# Lecture Notes: Designing a Nanobody Interface Against a PilZ Domain-Containing Protein

The target is a PilZ domain-containing protein from *Bradyrhizobium*.

Target sequence: MVILPDRRKSARNPSLDDALIRFDDLSLCCVVRDITEDGAALWADQHSELPDRFTLIIPPSKTCLCSVVWRKGGWVGVKFVTE

Starting nanobody, the first template: DVQLVESGGGLVQAGGSLRLSCAASGFTFGDLYMYWGRQAPGKGREWVSGISSSGDKTAYASSVKGRFTISRDNAKNTLYLQMNNLKPEDTALYYCVKDDDDEGYNFFEDEPYEYWGQGTQVTVSS

Structure prediction before any mutation:
């Protein structure tokens, strides 16, 4: 049996859940487009104004520290980071 | 081949309504989340609305929430956008958007490949 390398790190889970982006003293609404255990793609109207790192709060209680990987067309891709 | 054909655009007075349609082919429409995007003259593309594969979840950009309604008919492979109370700032080329359906791809690490149609023009006069 030959096992080919898998470029994927985690299975993609499409969603359309509301979430919050927090940085400094600001909170911005966003929509989670996709999420994995390692990162997410978000819809954020003001994605070009976001810092490269921020907190994502996904109701009811999930909090993720995020680092921006890419920005395009109202989308922002983030990697979840640990302190 | 993937085809996304938008229609239903036109010229309308502020406060008016239009219904956009997107006929989809070349993929299993009912398995995918679908989106509307738009691009105003001289501006970048922006997302407008999204809908889950079954249609049971929807999301909207804040600028259109309460005025636009996304829907789909999976039997007809068609995506819709009902646009009410149109404003001049809604003037844009509107696109039906399908994301890359490559299973398991971690698109947060790389920008995903997306299919955009040719668009249908919506022009709202004041």
């Amino acid at each position: 049996m030959v096992i080919l390398p898998d470029r994927r790190k985690s299975a993609r889970n499409p969603s359309l859940d509301d979430a919050l982006i927090r940085f400094d003293d600001l909170s911005l609404c966003c929509v989670v487009r996709d999420i994995t255990e390692d990162g997410a793609a978000l819809w954020a109207d003001q994605h070009s104004e976001l810092p490269d790192r921020f907190t994502l709060i996904i109701p009811p209680s999930k909090t993720c520290l995020c680092s921006v990987v890419w920005r395009k067309g109202g989308w922002v891709g983030v990697k979840f980071v640990t302190e | 081949d993937v085809q996304l054909v938008e229609s239903g655009g036109g010229l309308v007075q502020a406060g008016g309504s239009l219904r956009l349609s997107c006929a989809a082919s070349g993929f299993t429409f009912g398995d995918l989340y679908m989106y509307w995007g738009r691009q105003a003259p001289g501006k970048g593309r922006e997302w407008v609305s999204g809908i889950s594969s079954s249609g049971d979840k929807t999301a909207y950009a804040s600028s259109v929430k309460g005025r636009f309604t996304i829907s789909r008919d999976n039997a007809k492979n068609t995506l819709y956008l009902q646009m009410n109370n149109l404003k001049p700032e809604d003037t844009a080329l509107y696109y039906c958007v399908k994301d890359d359906d490559d299973e398991g791809y971690n698109f947060f690490e790389d920008e995903p490949y997306e299919y955009w149609g040719q668009g249908t023009q919506v022009t709202v006069s004041s």

No laboratory measurement supports the structures or the binding outcomes below; both are computed predictions.

## 1. Phe107, Asp110 and Glu111

All three edits fell in CDR3: asparagine in place of Phe107, methionine in place of Asp110 and tyrosine in place of Glu111. In the template, Phe107 lay against the target's Arg12, Asp34 and Ala41, and its backbone hydrogen-bonded to the target's Trp70. Asp110 made only slight contact with the target's Arg7 and Trp70. Glu111 rested on the target's Trp70 and Lys72 and formed a salt bridge with that lysine.

The three edits together were predicted to destabilize the complex with the target, so the template stayed as it was. The model gave no reliable placement for the new side chains, so their contacts cannot be read. One plausible factor is that asparagine lacks the aromatic ring Phe107 had offered.

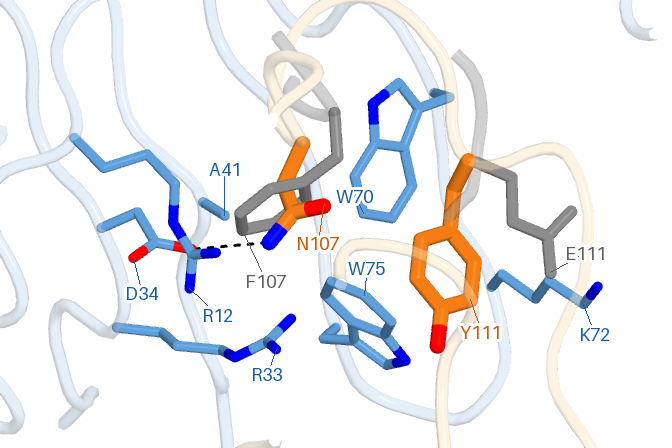
Asparagine in place of Phe107 and tyrosine in place of Glu111 (old side chains gray, new ones orange, target blue), with the target's Arg12, Arg33, Asp34, Ala41, Trp70, Lys72 and Trp75. Only one of the repeated predictions is pictured each time, with dashes for its possible hydrogen bonds; the description keeps to bonds found in a majority of the models.

## 2. Ser52, Gly104 and Tyr105

This design put arginine in place of Ser52 in CDR2, and tyrosine in place of Gly104 and leucine in place of Tyr105 in CDR3. All three original residues sat at the edge of the interface: Ser52 brushed the target's Leu16, Gly104 its Arg8, and Tyr105 its Arg7, Arg8 and Arg12.

Scored against the target, the variant was predicted to show no real change in affinity, and the template was kept. Arg52 now lay against Leu16. Tyr104 covered the target's Arg7, Arg8 and Lys9, and its side chain hydrogen-bonded to the backbone of Arg8. Leu105 kept only a light touch on Arg8. The added contacts brought no predicted benefit, perhaps because long, charged side chains like these are often mobile and exposed to water.

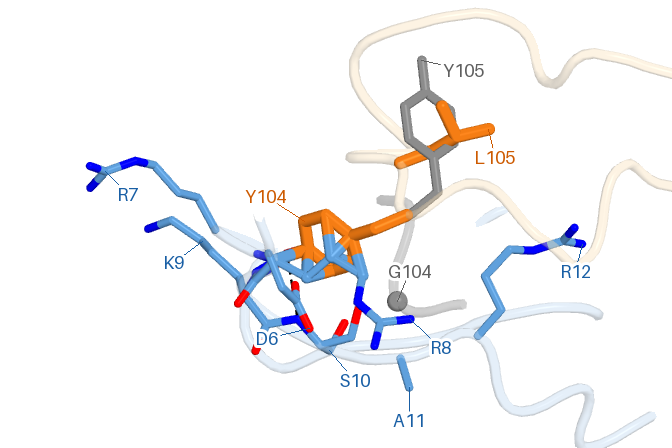
Tyrosine in place of Gly104 and leucine in place of Tyr105, with the target's Asp6, Arg7, Arg8, Lys9, Ser10, Ala11 and Arg12.

## 3. Ser52 and Glu109

Here aspartate stood in place of Ser52 in CDR2 and tyrosine in place of Glu109 in CDR3. Ser52 touched the target's Leu16 only slightly. Glu109 lay along the target's Lys9 and formed a salt bridge with it.

With both edits introduced, the predicted verdict for binding was impairment, and the template did not change. Asp52 made the same slight contact with Leu16, while Tyr109 kept only a weak one with the target's Val69. Tyrosine carries no negative charge, so the lost pairing with Lys9 probably contributed.

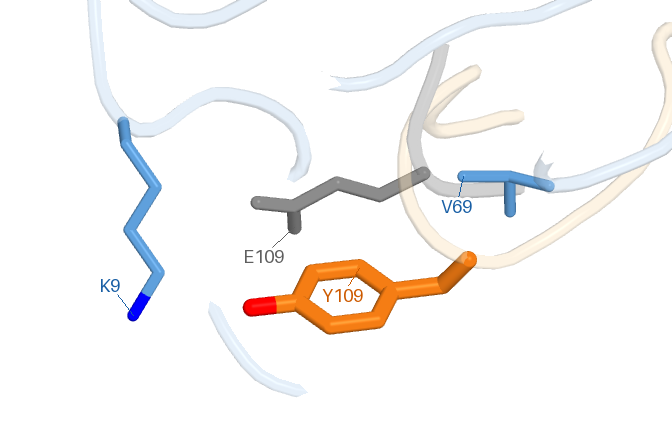
Tyrosine in place of Glu109, with the target's Lys9 and Val69.

## 4. Glu103, Phe107 and Phe108

Three CDR3 edits came together: phenylalanine in place of Glu103, methionine in place of Phe107 and isoleucine in place of Phe108. Glu103 had a marginal contact with the target's Arg8. Phe107 covered the target's Arg12, Asp34 and Ala41, with its backbone bonded to Trp70. Phe108 sat on the target's Asp38, Gly39 and Lys79.

The edits were predicted to destabilize the complex with the target, and none was carried forward. Ile108 kept the contacts of Phe108, and Phe103 merely grazed the target's Pro5 and Arg7. Met107 kept its backbone bond to Trp70 but touched only Asp34 with its side chain. The missing aromatic ring at 107 may be part of the cause.

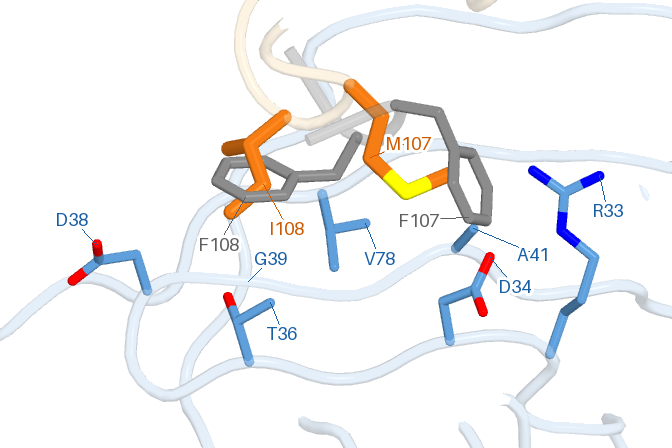
Methionine in place of Phe107 and isoleucine in place of Phe108, with the target's Arg33, Asp34, Thr36, Asp38, Gly39, Ala41 and Val78.

## 5. Asp99 and Asp100

This design carried asparagine in place of Asp99 and arginine in place of Asp100, both in CDR3. Asp99 formed salt bridges with the target's Arg12 and Arg33, though it also lay near the like-charged Asp34 of the target. Asp100 had a faint contact with Arg12.

Scored against the target, the pair of edits gave a predicted loss in affinity, and the template stood. Neither new side chain was placed reliably. Asparagine is neutral and cannot form the salt bridges of Asp99, which is a likely part of the loss.

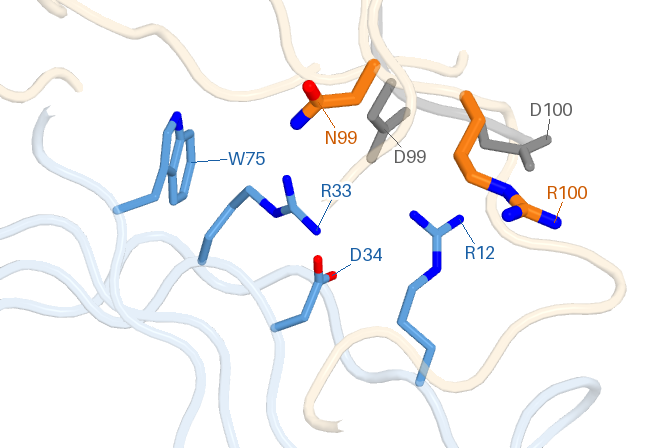
Asparagine in place of Asp99 and arginine in place of Asp100, with the target's Arg12, Arg33, Asp34 and Trp75.

## 6. Ala59, Asn106 and Phe107

The edits were tyrosine in place of Ala59 in CDR2, and leucine in place of Asn106 and glutamate in place of Phe107 in CDR3. Ala59 nestled against the target's Leu16 and Val31. The side chain of Asn106 hydrogen-bonded to the backbone of the target's Ser10. Phe107 contacted the target's Arg12, Asp34 and Ala41, with a backbone bond to Trp70.

Once the three were introduced, the predicted verdict for binding was severe impairment, and the template was retained. The model settled on no dependable placement for them, so the contacts offer no account. A negative charge at 107, close to the target's Asp34, may have been unfavorable.

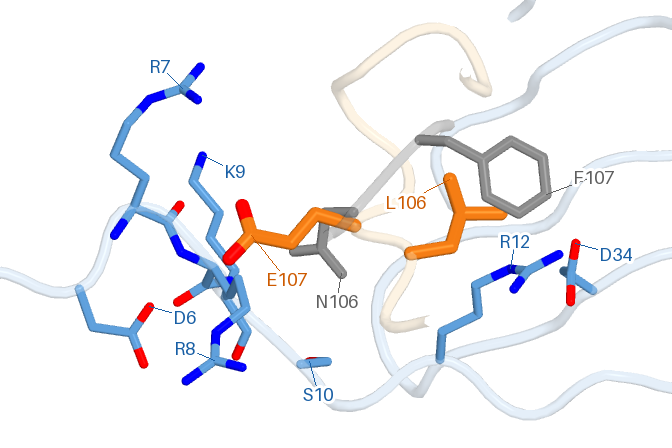
Glutamate in place of Phe107 and leucine in place of Asn106, laid onto the earlier design's pose, with the target's Asp6, Arg7, Arg8, Lys9, Ser10, Arg12 and Asp34.

## 7. Asp99, Asn106 and Phe108

In CDR3, asparagine stood in place of Asp99, histidine in place of Asn106 and serine in place of Phe108. Asp99 held salt bridges to the target's Arg12 and Arg33, Asn106 a hydrogen bond to the backbone of Ser10, and Phe108 a surface made by the target's Asp38, Gly39 and Lys79.

The combination was predicted to destabilize the complex with the target, leaving the template in place. All three new residues made only slight contacts: Asn99 with Arg33, His106 with Arg12, and Ser108 with the target's Val69 and Trp70. Serine is probably too small to cover the surface Phe108 had covered.

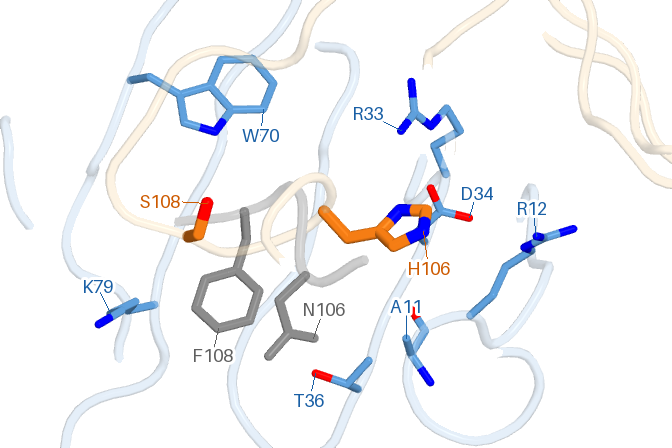
Serine in place of Phe108 and histidine in place of Asn106, with the target's Ala11, Arg12, Arg33, Asp34, Thr36, Trp70 and Lys79.

## 8. Asp100, Phe107 and Phe108

Again in CDR3, this design had valine in place of Asp100, asparagine in place of Phe107 and leucine in place of Phe108. Asp100 brushed the target's Arg12. Phe107 rested on the target's Arg12, Asp34 and Ala41, and Phe108 on its Asp38, Gly39 and Lys79.

Scored against the target, the variant showed a predicted loss in affinity and was set aside. The new side chains had no trustworthy placement. Both aromatic rings were gone at once, a likely contributor, though the edits cannot be separated.

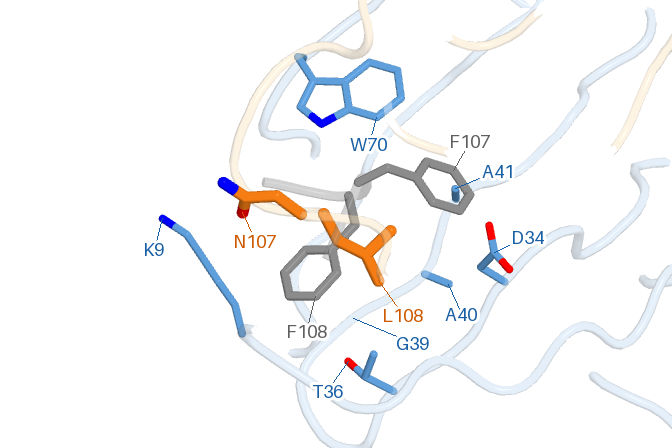
Leucine in place of Phe108 and asparagine in place of Phe107, with the target's Lys9, Asp34, Thr36, Gly39, Ala40, Ala41 and Trp70.

## 9. Asn106, Phe108 and Asp110

The CDR3 edits were serine in place of Asn106, tryptophan in place of Phe108 and arginine in place of Asp110. Asn106 hydrogen-bonded to the backbone of the target's Ser10, Phe108 covered the target's Asp38, Gly39 and Lys79, and Asp110 lightly touched its Arg7 and Trp70.

With these edits introduced, the predicted verdict for binding was improvement, and all three entered the template. Trp108 kept the old contacts and added the target's Ala40, Val69 and Val78, a hydrogen bond to Thr36 and a backbone bond to Trp70. Ser106 and Arg110 made only minor contacts. The larger aromatic surface of tryptophan is a reasonable explanation, but no variant isolated it.

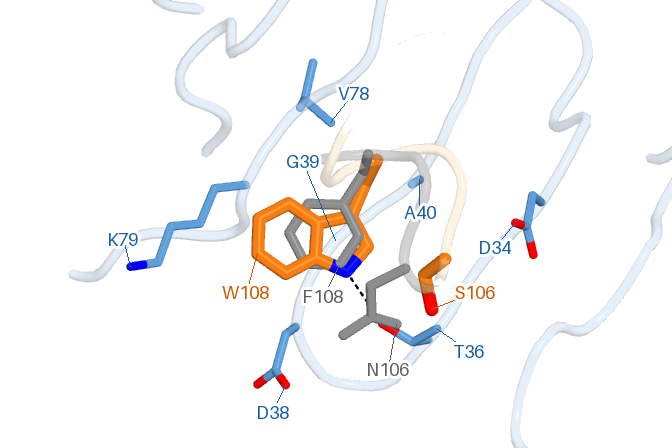
Tryptophan in place of Phe108 and serine in place of Asn106, with the target's Asp34, Thr36, Asp38, Gly39, Ala40, Val78 and Lys79.

## 10. Phe107, Glu111 and Glu114

Working from the new template, this design placed tyrosine in place of Phe107, proline in place of Glu111 and phenylalanine in place of Glu114, all in CDR3. Phe107 now lay on the target's Arg12, Arg33 and Asp34. Glu111 contacted Trp70 and formed a salt bridge with Lys72. Glu114 paired with Arg33 and hydrogen-bonded to the target's Trp75.

The three edits were predicted to stabilize the complex with the target, and all were carried forward. Tyr107 met Arg33, Asp34 and Ala41 and kept the backbone bonds to Asp34 and Trp70. Pro111 still rested on Trp70 and Lys72, without the salt bridge. Phe114 lay against Trp75, and this aromatic contact may have offset the lost charge pairing.

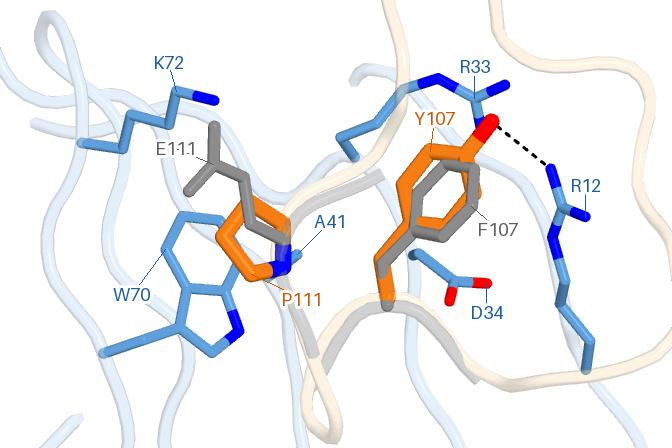
Tyrosine in place of Phe107 and proline in place of Glu111, with the target's Arg12, Arg33, Asp34, Ala41, Trp70 and Lys72.

## 11. Ser52, Lys57 and Phe114

Two edits fell in CDR2, leucine in place of Ser52 and asparagine in place of Lys57, and one in CDR3, valine in place of Phe114. Ser52 grazed the target's Leu16, Lys57 formed a salt bridge with its Asp17, and Phe114 lay on its Trp75.

Scored against the target, the variant gave a predicted loss in affinity, and the template was unchanged. Leu52 gained contact with the target's Pro14 and Leu16, and Asn57 touched Leu16, but Val114 had no steady partner. Asparagine carries no charge to pair with Asp17, which probably hurt.

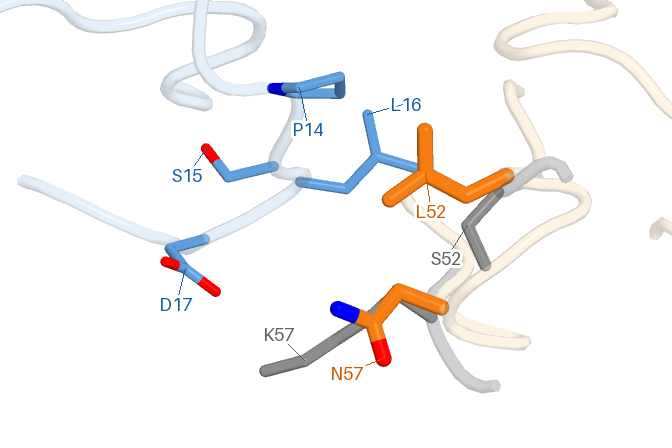
Asparagine in place of Lys57 and leucine in place of Ser52, with the target's Pro14, Ser15, Leu16 and Asp17.

## 12. Tyr33, Tyr107 and Arg110

This design set aspartate in place of Tyr33 in CDR1, and lysine in place of Tyr107 and valine in place of Arg110 in CDR3. Tyr33 covered the target's Pro14, Ser15, Leu16 and Arg33, and its side chain hydrogen-bonded to the backbone of Pro14 and Ser15. Tyr107 met Arg33, Asp34 and Ala41, with backbone bonds to Asp34 and Trp70. Arg110 touched Trp70 slightly.

Once the edits were introduced, the predicted verdict for binding was severe impairment; the template held. Asp33 kept only a trace of contact with Leu16, Lys107 reached Asp34 alone, and Val110 was as marginal as Arg110. The small, charged aspartate could not replace tyrosine's broad contact, a probable factor.

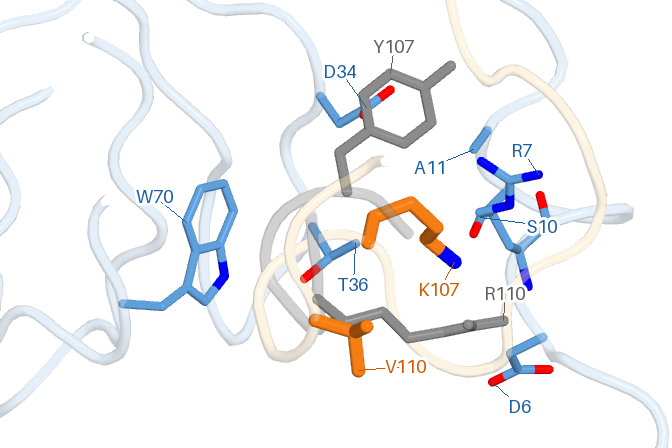
Lysine in place of Tyr107 and valine in place of Arg110, with the target's Asp6, Arg7, Ser10, Ala11, Asp34, Thr36 and Trp70.

## 13. Tyr33, Tyr107 and Phe114

The edits were phenylalanine in place of Tyr33 in CDR1, and isoleucine in place of Tyr107 and tyrosine in place of Phe114 in CDR3. Tyr33 and Tyr107 had the contacts just described, and Phe114 lay against the target's Trp75.

Together they were predicted to destabilize the complex strongly, and the template was kept. Phe33 still covered Pro14, Ser15 and Leu16 but, having no hydroxyl, lost its hydrogen bonds to the target's backbone, a likely part of the loss. Ile107 retained Asp34 and the backbone bond to Trp70. Tyr114 hydrogen-bonded to Arg33 instead of resting on Trp75.

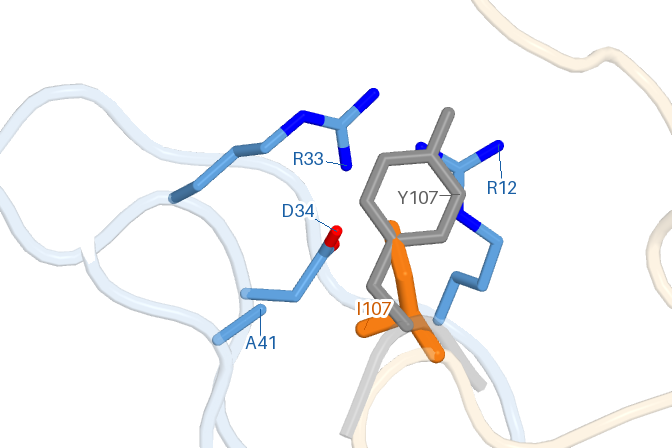
Isoleucine in place of Tyr107, with the target's Arg12, Arg33, Asp34 and Ala41.

## 14. Tyr33, Trp108 and Phe114

Histidine stood in place of Tyr33 in CDR1, with phenylalanine in place of Trp108 and alanine in place of Phe114 in CDR3. Tyr33 held the Pro14 to Leu16 stretch of the target, Trp108 spanned Asp38, Gly39, Ala40, Val69, Val78 and Lys79 with a hydrogen bond to Thr36, and Phe114 lay on Trp75.

Scored against the target, the variant showed a large predicted loss in affinity, and nothing was carried forward. His33 kept Pro14 and Leu16 only. Phe108 lost Val69 and the bond to Thr36. Ala114 had no steady contact, presumably because it is too small to reach Trp75.

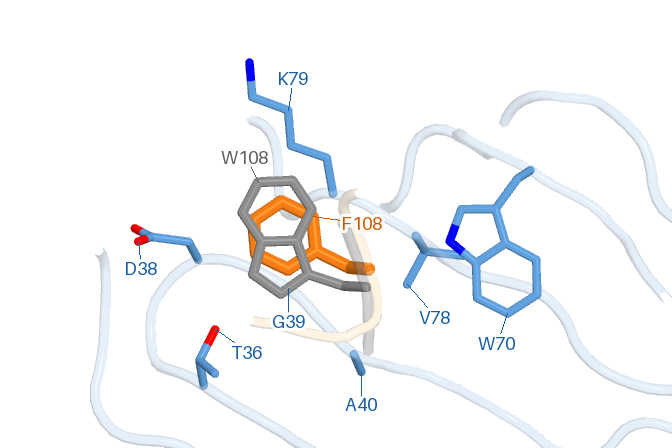
Phenylalanine in place of Trp108, with the target's Thr36, Asp38, Gly39, Ala40, Trp70, Val78 and Lys79.

## 15. Tyr107, Arg110 and Pro111

In CDR3, proline stood in place of Tyr107, glutamate in place of Arg110 and glutamate in place of Pro111. Tyr107 contacted the target's Arg33, Asp34 and Ala41, Arg110 slightly touched Trp70, and Pro111 rested on Trp70 and Lys72.

With the edits introduced, the predicted verdict for binding was impairment, so the template remained. Glu110 formed a salt bridge with the target's Arg7, and Glu111 one with Lys72. Pro107 lost Arg33, and Tyr35 in CDR1 lost its hydrogen bond to that same residue. The new salt bridges did not compensate, and the contacts do not fully show why.

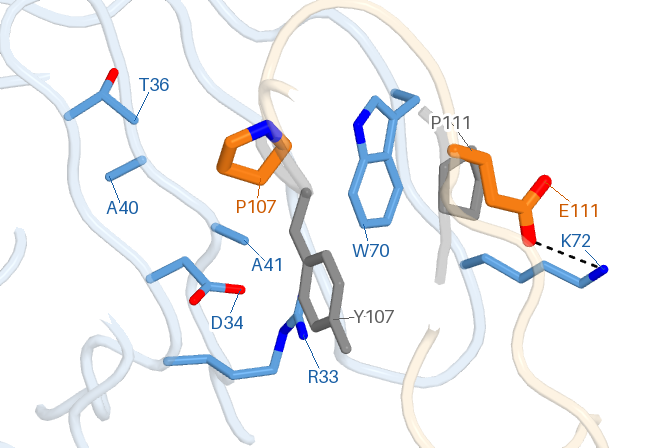
Proline in place of Tyr107 and glutamate in place of Pro111, with the target's Arg33, Asp34, Thr36, Ala40, Ala41, Trp70 and Lys72.

## 16. Ala59 and Asp99

This design had valine in place of Ala59 in CDR2 and glutamate in place of Asp99 in CDR3. Ala59 lay against the target's Leu16 and Val31, and Asp99 formed a salt bridge with its Arg33.

The two edits were predicted to destabilize the complex with the target, and the template was retained. Val59 kept its neighbors and added the target's Trp43, while Glu99 preserved the salt bridge. These contacts do not explain the loss.

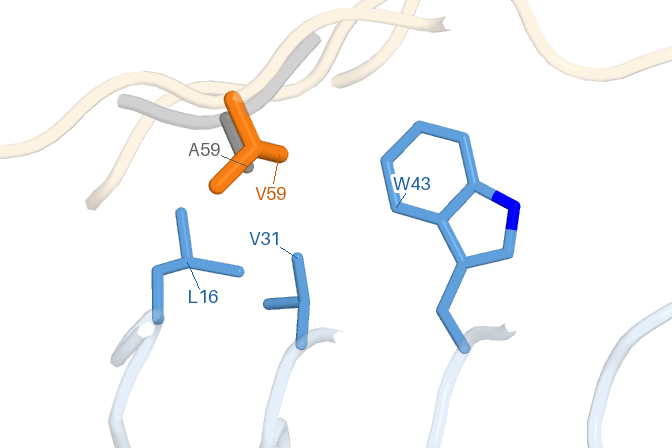
Valine in place of Ala59, with the target's Leu16, Val31 and Trp43.

## 17. Lys57 and Glu109

Arginine stood in place of Lys57 in CDR2 and aspartate in place of Glu109 in CDR3, so each edit kept the sign of the charge. Lys57 formed a salt bridge with the target's Asp17. Glu109 had only slight contact with its Arg7, Arg8, Val69 and Trp70.

Scored against the target, the variant gave a predicted gain in affinity, and both edits joined the template. Arg57 kept the salt bridge and also lay on Leu16, while Asp109 formed a salt bridge with Arg7. Better charge pairing at both sites is a plausible reason, though their shares cannot be separated.

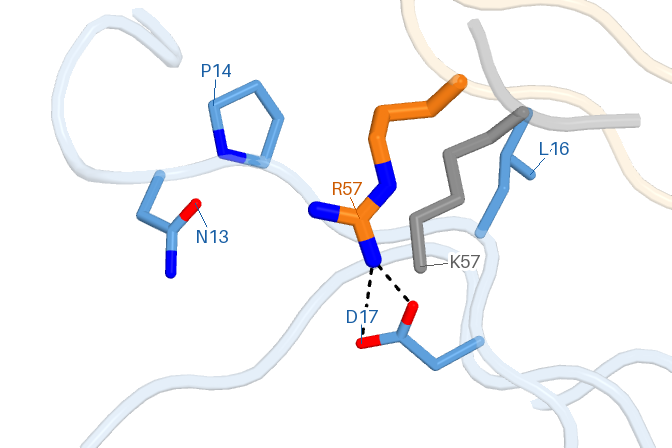
Arginine in place of Lys57, with the target's Asn13, Pro14, Leu16 and Asp17.

## The overall best design

This last template was the best of the series, with a large predicted gain over the starting nanobody. Confidence in its modelled interface is moderate.

Final nanobody sequence: DVQLVESGGGLVQAGGSLRLSCAASGFTFGDLYMYWGRQAPGKGREWVSGISSSGDRTAYASSVKGRFTISRDNAKNTLYLQMNNLKPEDTALYYCVKDDDDEGYSYWDRPPYFYWGQGTQVTVSS

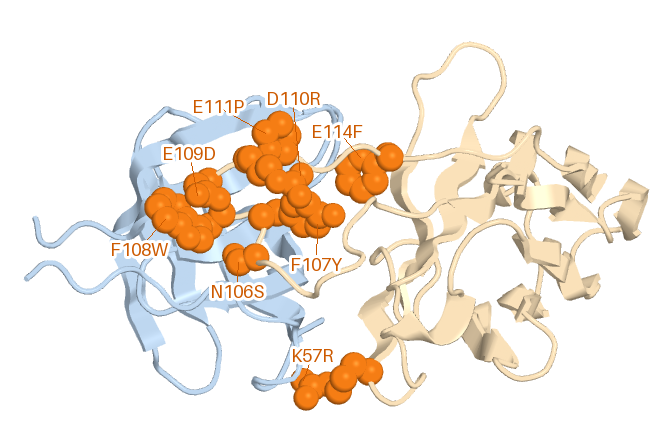
The whole final complex, with the target pale blue, the binder pale orange and the side chains that differ from the start shown as orange spheres.

## What this target wants from a binder

Edits always came in groups, so these lessons are what the predictions favor, not proven effects of single residues.

In CDR3, the predictions favor large aromatic side chains. Tryptophan at 108 suits the surface around the target's Gly39 and Lys79; designs with serine, leucine or isoleucine there fared worse, as did the return to phenylalanine. At 107, tyrosine accompanied a gain, while asparagine, methionine, glutamate, lysine, isoleucine and proline all accompanied losses. Phenylalanine at 114 faces the target's Trp75, and valine, alanine and tyrosine there came with losses.

In CDR1, Tyr33 is best kept: aspartate, phenylalanine and histidine all appeared in designs with large predicted losses.

Charge should complement the target. A positive side chain at 57 faces Asp17, and an acidic one at 109 can pair with Arg7 or Lys9. Aspartate at 99 pairs with Arg33; asparagine and even glutamate accompanied losses. Yet salt bridges alone are no guarantee, since proline at 111 arrived with a gain and glutamate's return with a loss.

Ala59 is best left small, as tyrosine and valine both came with losses. At the edge, extra contact from 52 or 104 brought no predicted benefit. Above all, avoid trading the central aromatic residues for small, polar or merely aliphatic ones.